The target is a bacterial MoaD/ThiS family protein.

Target sequence: MGKVRVKYLNVYSGLAGKKEEFVSFDDRITLKELLDRIMGSRKFRDSVLDQEGKLKPHVWILVNRERVADLARELGDGDTVVFSLPIVGG

Starting binder: PPPPLSRAEAREYRRLIRDQHRILDRRNELRNSEEFDEAEYARLNRRFDRNNAKLAPLSEKIIAAYEAAQ

Co-folded model of the target and the binder:
Amino acid sequence: MGKVRVKYLNVYSGLAGKKEEFVSFDDRITLKELLDRIMGSRKFRDSVLDQEGKLKPHVWILVNRERVADLARELGDGDTVVFSLPIVGG
Amino acid sequence: PPPPLSRAEAREYRRLIRDQHRILDRRNELRNSEEFDEAEYARLNRRFDRNNAKLAPLSEKIIAAYEAAQ
Repeated sequence: MGKVRVKYLNVYSGLAGKKEEFVSFDDRITLKELLDRIMGSRKFRDSVLDQEGKLKPHVWILVNRERVADLARELGDGDTVVFSLPIVGG
Repeated sequence: PPPPLSRAEAREYRRLIRDQHRILDRRNELRNSEEFDEAEYARLNRRFDRNNAKLAPLSEKIIAAYEAAQ
């Protein structure tokens, strides 16, 4: 049994309507499964995923401060998943 | 390469995000209160929507800069 923290940075707090949430799971959870659970509105879904269900390139997902592009990535108890815009200079 | 937002734009972006967070916190307080102030909740929602509208073009500049660097 585990719990993952999701944080919505930048514009994503406005799109999700929350700053963070916790998602509980029994045995294991992938990033893909996490995304499926947190897609609470069509507007949020369309801001993050393309029509094929792939993550849009400008949507950065960080797991414990490491950028992750692979939706099959397994998550663990106590992991923090962050939605962010890309970090750009200046 | 030049930054996606000017210094003034970046300050405004951060201000809007802080304001969104304050609104979210206040909405939670109102939902948890014994007496729900419907008028204040509605005013907060309108401000939240206006802030989102102001954030959208700034976010598009960040996205465009990222895509151009791909």

All structures and binding effects described here come from computation, not from measurement.

## Variant 1: Y66F

The predicted outcome of Y66F for engagement of the target is essentially no change. The edit removes the hydroxyl from Tyr66 in the binder's second helix. Neither version settles into a reliable pose, so there are no contacts to compare, and the starting design remains the parent.

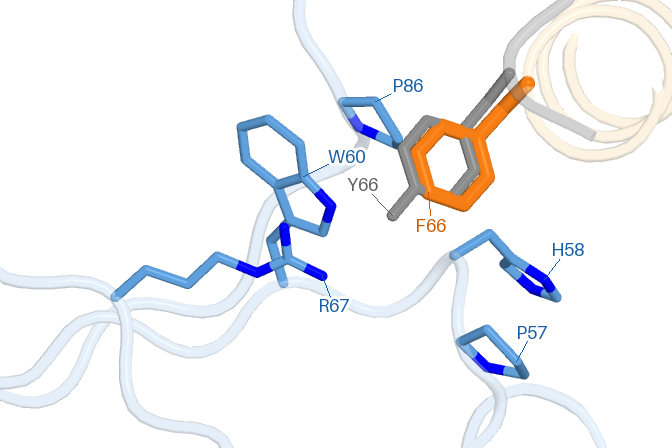
Y66F near the target's Pro57, His58, Trp60, Arg67 and Pro86, with the old side chain in gray, the new one in orange and target residues in blue. Throughout, dashed lines are the polar contacts of just the one model drawn; a bond that most other predictions lack is treated as absent in the text.

## Variant 2: H21E

H21E is flagged as a possible affinity gain. With His21 in its first helix, the binder has no well-defined placement. With Glu21 it finds one, and the new side chain rests against the target's Lys19. An acid plausibly suits this positively charged neighborhood, although the modelled contact is packing rather than a salt bridge. This variant becomes the parent.

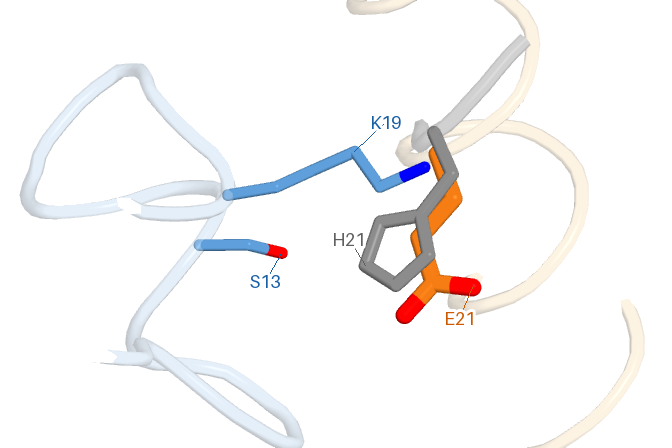
H21E with the target's Ser13 and Lys19.

## Variant 3: I62L

The I62L variant is one to drop, as it is predicted to bind far worse. In the parent's second helix, Ile62 sits against the target's hydrophobic Leu85 and Val88. With leucine, the binder's placement becomes uncertain. The two side chains are the same size but branch at different carbons, so shape seems to matter here.

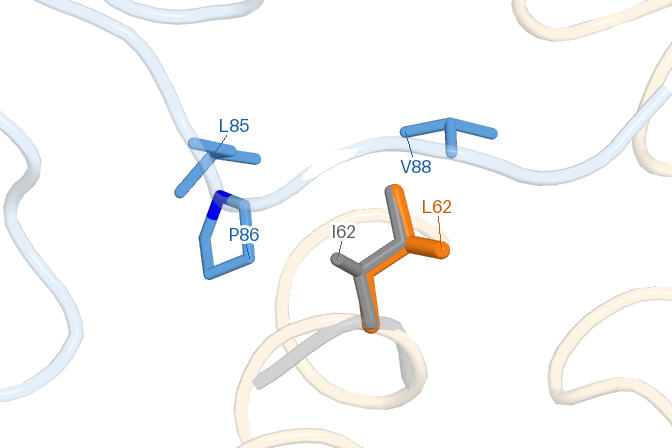
I62L laid onto the parent's pose, with the target's Leu85, Pro86 and Val88.

## Variant 4: D25T, F48Q, I63V

Predicted binding with D25T, F48Q and I63V trails the parent's by a wide margin. In the parent, Asp25 forms a salt bridge with the target's Lys19, Phe48 lies over its Gly14, and Ile63 touches its His58. The edits remove a charge, swap a ring for an amide and shorten a hydrophobic side chain. No reliable pose remains, and any of them could be responsible.

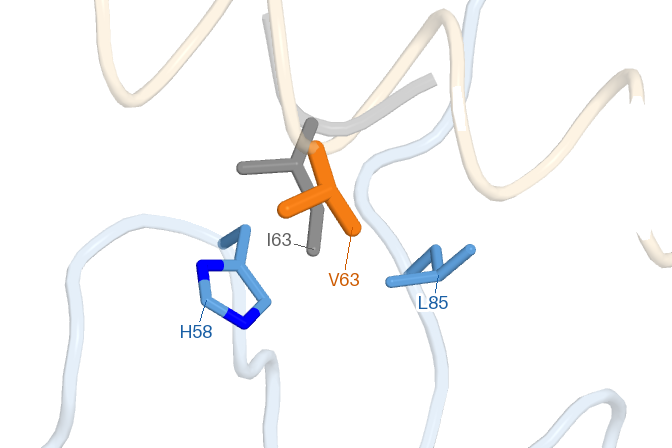
I63V with the target's His58 and Leu85.

## Variant 5: E67R

E67R likely disfavors complex formation. Glu67, near the end of the binder's second helix, only grazes the target's His58, and the replacement arginine makes no lasting contact. So small a difference hardly explains the loss, though the reversed charge may contribute. The parent keeps its glutamate.

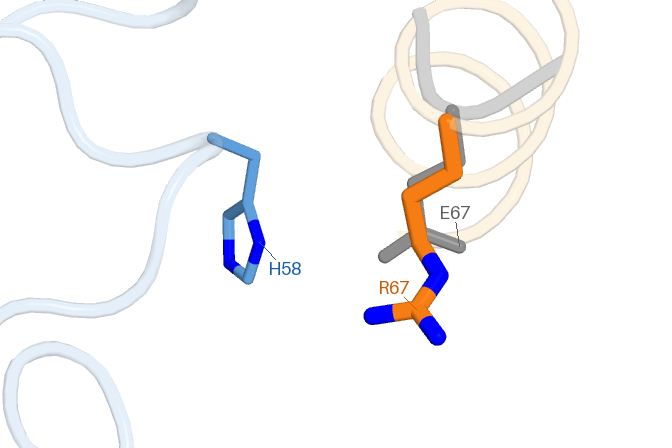
E67R with the target's His58.

## Variant 6: E35P

For E35P, computed binding shows a loss relative to the parent. Glu35 lies in the loop between the binder's helices and has no persistent contact with the target, yet with proline the pose becomes uncertain. Contacts cannot account for this. Proline's constrained backbone may alter how the helices sit together.

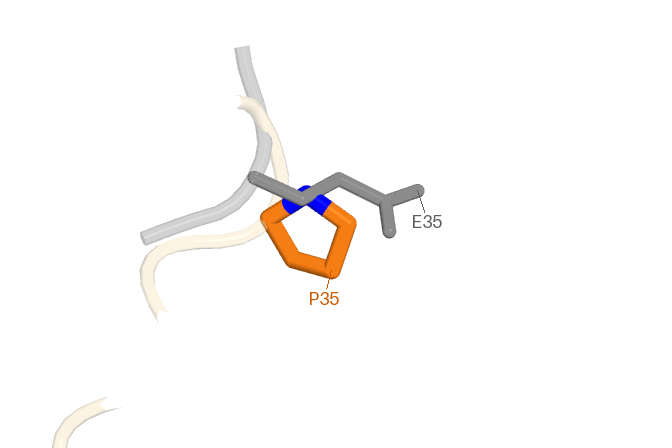
E35P, with no target residue close enough to be drawn.

## Variant 7: L24Q, F48S, Y66Q

The predicted effect of L24Q, F48S and Y66Q together is a large loss. The parent's Leu24 nestles against the target's Ser13, Gly17, Lys18 and Lys19, and its Phe48 covers Gly14. Its Tyr66 lies against the target's His58, Trp60 and Pro86 and hydrogen-bonds to Arg67 there.

With polar replacements at all three positions, the binder has no clear placement. Lost packing surface is a likely cause, but the blame cannot be divided among the edits.

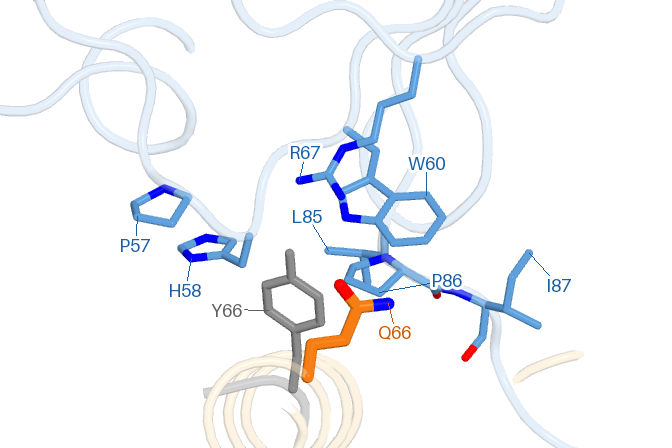
Y66Q laid onto the parent's pose, with target residues including His58, Trp60, Arg67 and Pro86.

## Variant 8: Y41F, F48W, N52Q

Y41F, F48W and N52Q together are flagged for a large possible affinity gain. All lie in the second helix, and the binder shifts on the target. Position 41 stays out of steady contact. Where Phe48 covered the target's Gly14, Trp48 meets its Lys19, whose long carbon chain is a natural partner for a broad ring. Asn52 touched the target's Gly14 and hydrogen-bonded to its backbone, whereas the longer Gln52 bonds to Ser13 and the backbone of Asn10.

Elsewhere, the binder's Leu5 and Ala10 gain packing on the target's Val88, and its Arg7 on Gly90. The binder's Ile17 leaves Asn10, and its Leu24 leaves Ser13 and Gly17. This comparison cannot credit any single edit, and all three pass into the new parent.

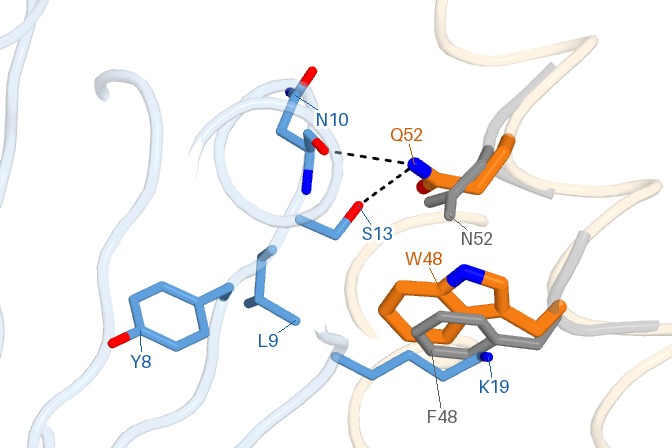
F48W and N52Q, with the old binder laid onto the new pose near the target's Asn10, Ser13 and Lys19.

## Variant 9: A10L, E21Q, L24I

The variant with A10L, E21Q and L24I is discarded, with far weaker predicted binding. In the parent's first helix, Ala10 fits against the target's Val88, while Glu21 forms a salt bridge with Lys7 and touches Leu9. The binder's Leu24 packs against the target's Lys7 and Lys19, and its backbone hydrogen-bonds to Arg5.

The variant has no dependable pose. Crowding at position 10 or altered branching at 24 could be the cause, but neither is tested alone.

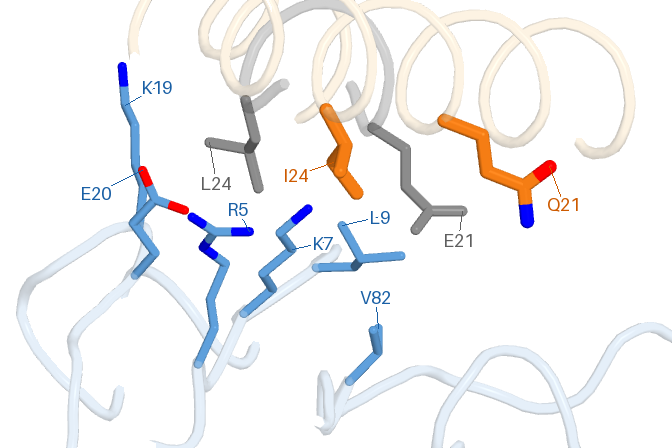
L24I and E21Q with target residues including Arg5, Lys7, Leu9 and Lys19.

## Variant 10: Y13N, L24R, W48D

With Y13N, L24R and W48D, modelled binding falls far short of the parent's. The binder's Tyr13 had packed on the target's Val88 and hydrogen-bonded to Asn10, but Asn13 only brushes them. Arg24 keeps the leucine's packing and bonds to the target's backbone at Tyr8 and Lys19, yet brings positive charge close to Lys7. Asp48 replaces ring packing on Lys19 with a salt bridge.

The binder's Gln20 and Asn28 gain contacts, while its Arg14 loses a hydrogen bond and its Asp25 and Arg31 lose salt bridges. The new polar contacts apparently cannot offset the combined damage.

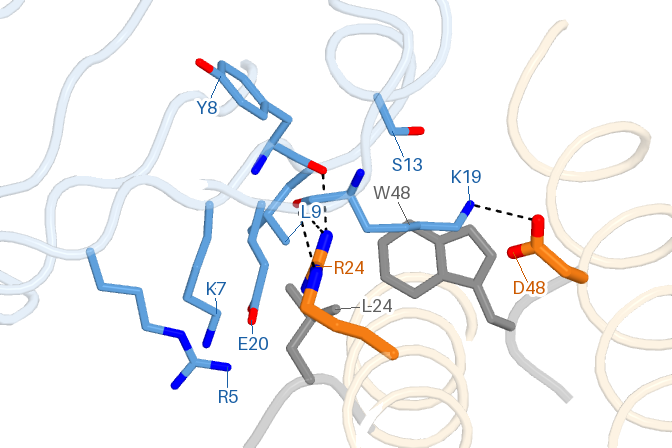
L24R and W48D with target residues including Lys7, Tyr8, Lys19 and Glu20.

## Variant 11: N28L

N28L likely favors complex formation. In the first helix, Asn28 leaned on the target's Arg5, whereas Leu28 reaches Phe22 on an exposed strand. The binder's Leu24 also gains contact with the target's Glu20, while its Arg31 loses a salt bridge to that residue. Leucine suits both a helix and an aromatic neighbor, though either may be only part of the explanation. The edit is carried forward.

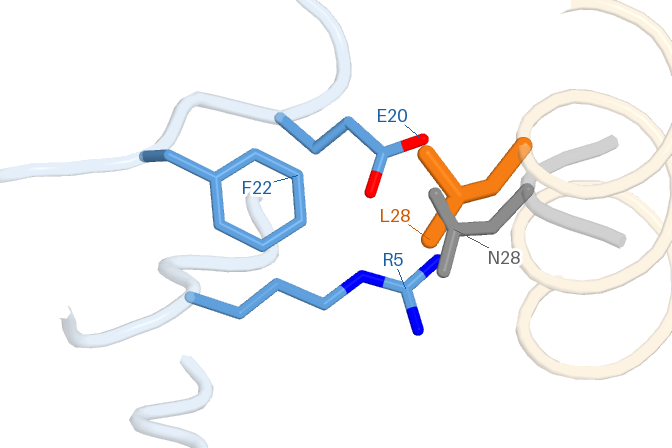
N28L with the target's Arg5, Glu20 and Phe22.

## Variant 12: L28D

For L28D, predicted binding is about level with the parent's. Asp28 only skims the target's Arg5 and Phe22, and the binder's Leu24 loses its contact with Glu20. Leucine's packing on Phe22 therefore looks dispensable, perhaps because an acid near Arg5 offers some compensation. Leu28 stays.

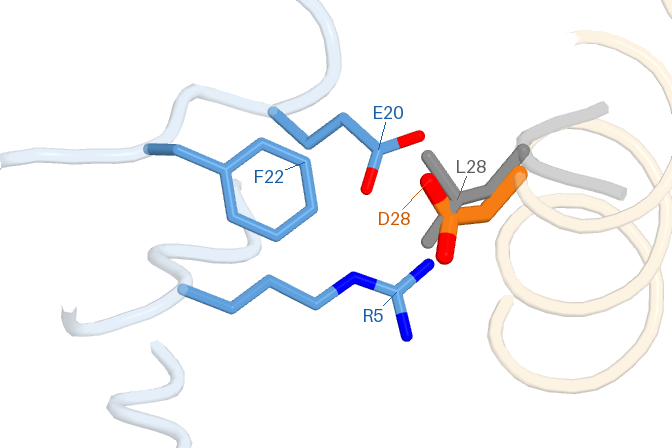
L28D with the target's Arg5, Glu20 and Phe22.

## Variant 13: W48F

The expected result of W48F is a large loss in target engagement. The smaller ring leaves the target's Lys19 and returns to Gly14. The binder's Leu24 also loses contact with the target's Glu20, and its Ser59 no longer hydrogen-bonds to Asn10. This reversal isolates one of the edits from variant 8 and suggests that tryptophan helps hold the shifted pose.

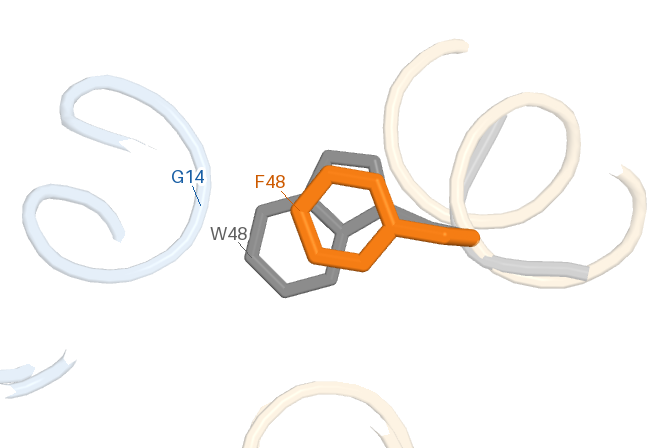
W48F, with the old binder laid onto the new pose near the target's Gly14.

## Variant 14: L24S

L24S is flagged for a large possible affinity loss. Ser24 keeps the backbone hydrogen bond to the target's Arg5 and adds a side-chain bond to it, but gives up leucine's packing against Lys7, Lys19 and Glu20. Although those target residues have charged tips, their carbon stems appear to form a hydrophobic seat that serine is too small to fill.

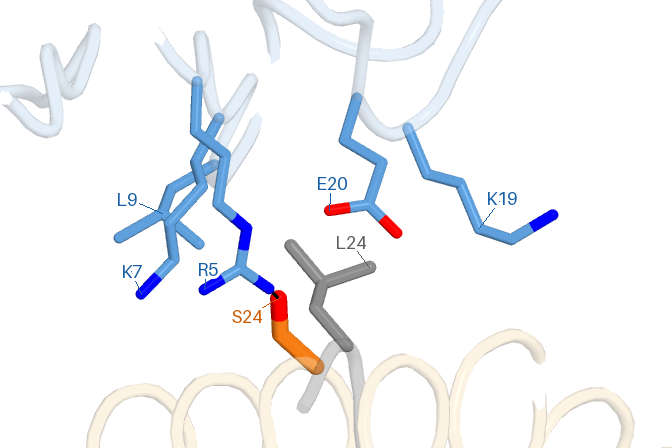
L24S with target residues including Arg5, Lys7, Lys19 and Glu20.

## Variant 15: Y13K, L24I, I63V

The variant combining Y13K, L24I and I63V is set aside, as it is predicted to bind much less well. Lys13 gives up tyrosine's packing on the target's Val88 and merely grazes Asn10. Ile24 retains only Lys19 among leucine's partners, and the shorter Val63 keeps His58 but loses Leu85.

The binder's Ile17 gains contact with the target's Asn10, but its Leu5, Ala10 and Arg14 all release Val88. Packing thins at both ends of the interface, with no single edit clearly at fault.

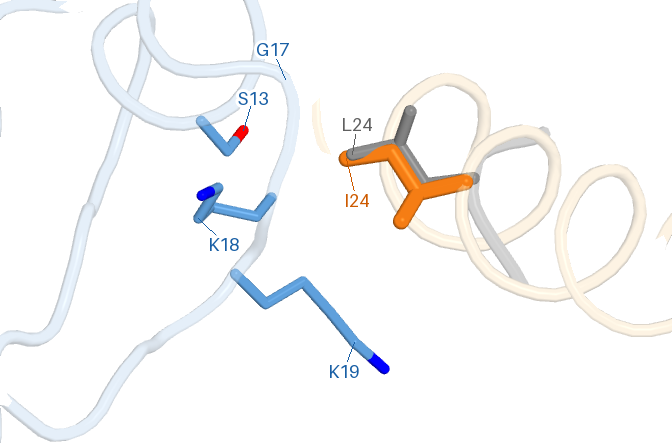
L24I, with the old binder laid onto the new pose near the target's Ser13, Gly17, Lys18 and Lys19.

## Variant 16: L55V

Computed binding by the L55V variant resembles the parent's. Leu55 in the second helix rests on the target's Asn10, which the shorter valine hardly reaches. The binder's Ile17 picks up contact with Asn10, possibly compensating, while its Leu24 loses Glu20 and its Gln52 loses the bond to Ser13. The parent is unchanged.

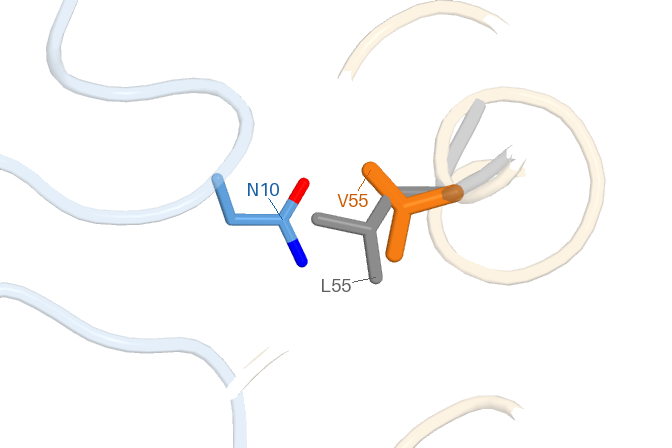
L55V with the target's Asn10.

## Variant 17: E21Q

E21Q likely leaves complex formation about the same. Gln21 still packs on the target's Leu9 and replaces glutamate's salt bridge to Lys7 with a hydrogen bond. In this pose, length and hydrogen bonding seem sufficient without the charge, which also makes E21Q an unlikely sole cause of the loss in variant 9. Glu21 is retained.

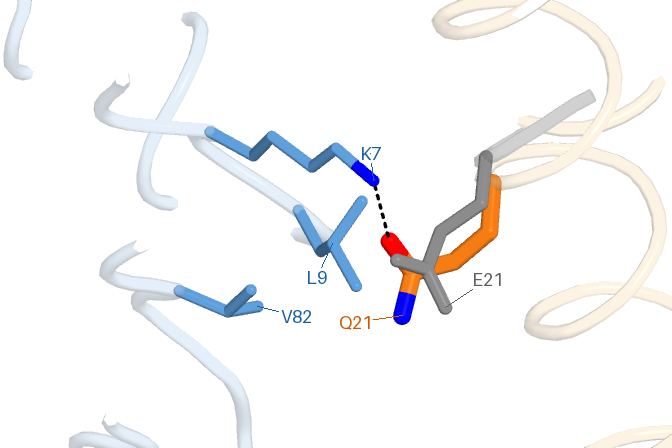
E21Q with the target's Lys7, Leu9 and Val82.

## What the target wants

The best design overall is variant 11, carrying H21E, N28L, Y41F, F48W and N52Q. It has a confidently modelled interface and is predicted to bind far better than the starting design.

Final binder: PPPPLSRAEAREYRRLIRDQERILDRRLELRNSEEFDEAEFARLNRRWDRNQAKLAPLSEKIIAAYEAAQ

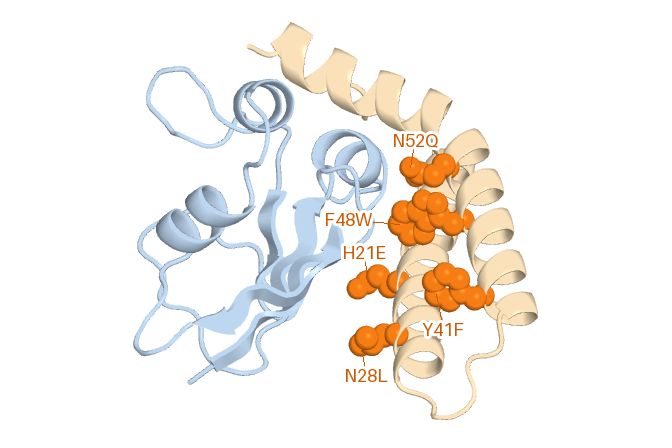
The final complex, with the target in pale blue, the binder in pale orange and side chains that differ from the start as orange spheres.

The predictions favor well-shaped packing against the target's lysines. The clearest evidence is for the binder's Leu24, across Lys7, Lys19 and Glu20, and its Trp48, on Lys19. Around them, the binder's Glu21 and Asp25 pair with the target's Lys7, and Asp25 also with Arg5. Glutamine serves about as well at position 21, and position 28 accepts leucine or aspartate.

The target's loop around Leu85 and Val88 takes hydrophobic side chains. The binder supplies Leu5, Ala10, Tyr13, Ile62 and Ile63, with Tyr66 against the nearby Pro57, His58 and Pro86. Of these, only Ile62 has support from a single edit, made in the earlier pose. The target's Asn10 takes hydrogen bonds from the binder's Gln20, Gln52 and Ser59, while neighboring position 55 tolerates leucine or valine.

The predictions argue against shrinking Leu24 or Trp48, and against trading their packing for polar contacts. In the earlier pose, they also disfavor leucine at binder position 62, arginine at 67 and proline at loop position 35.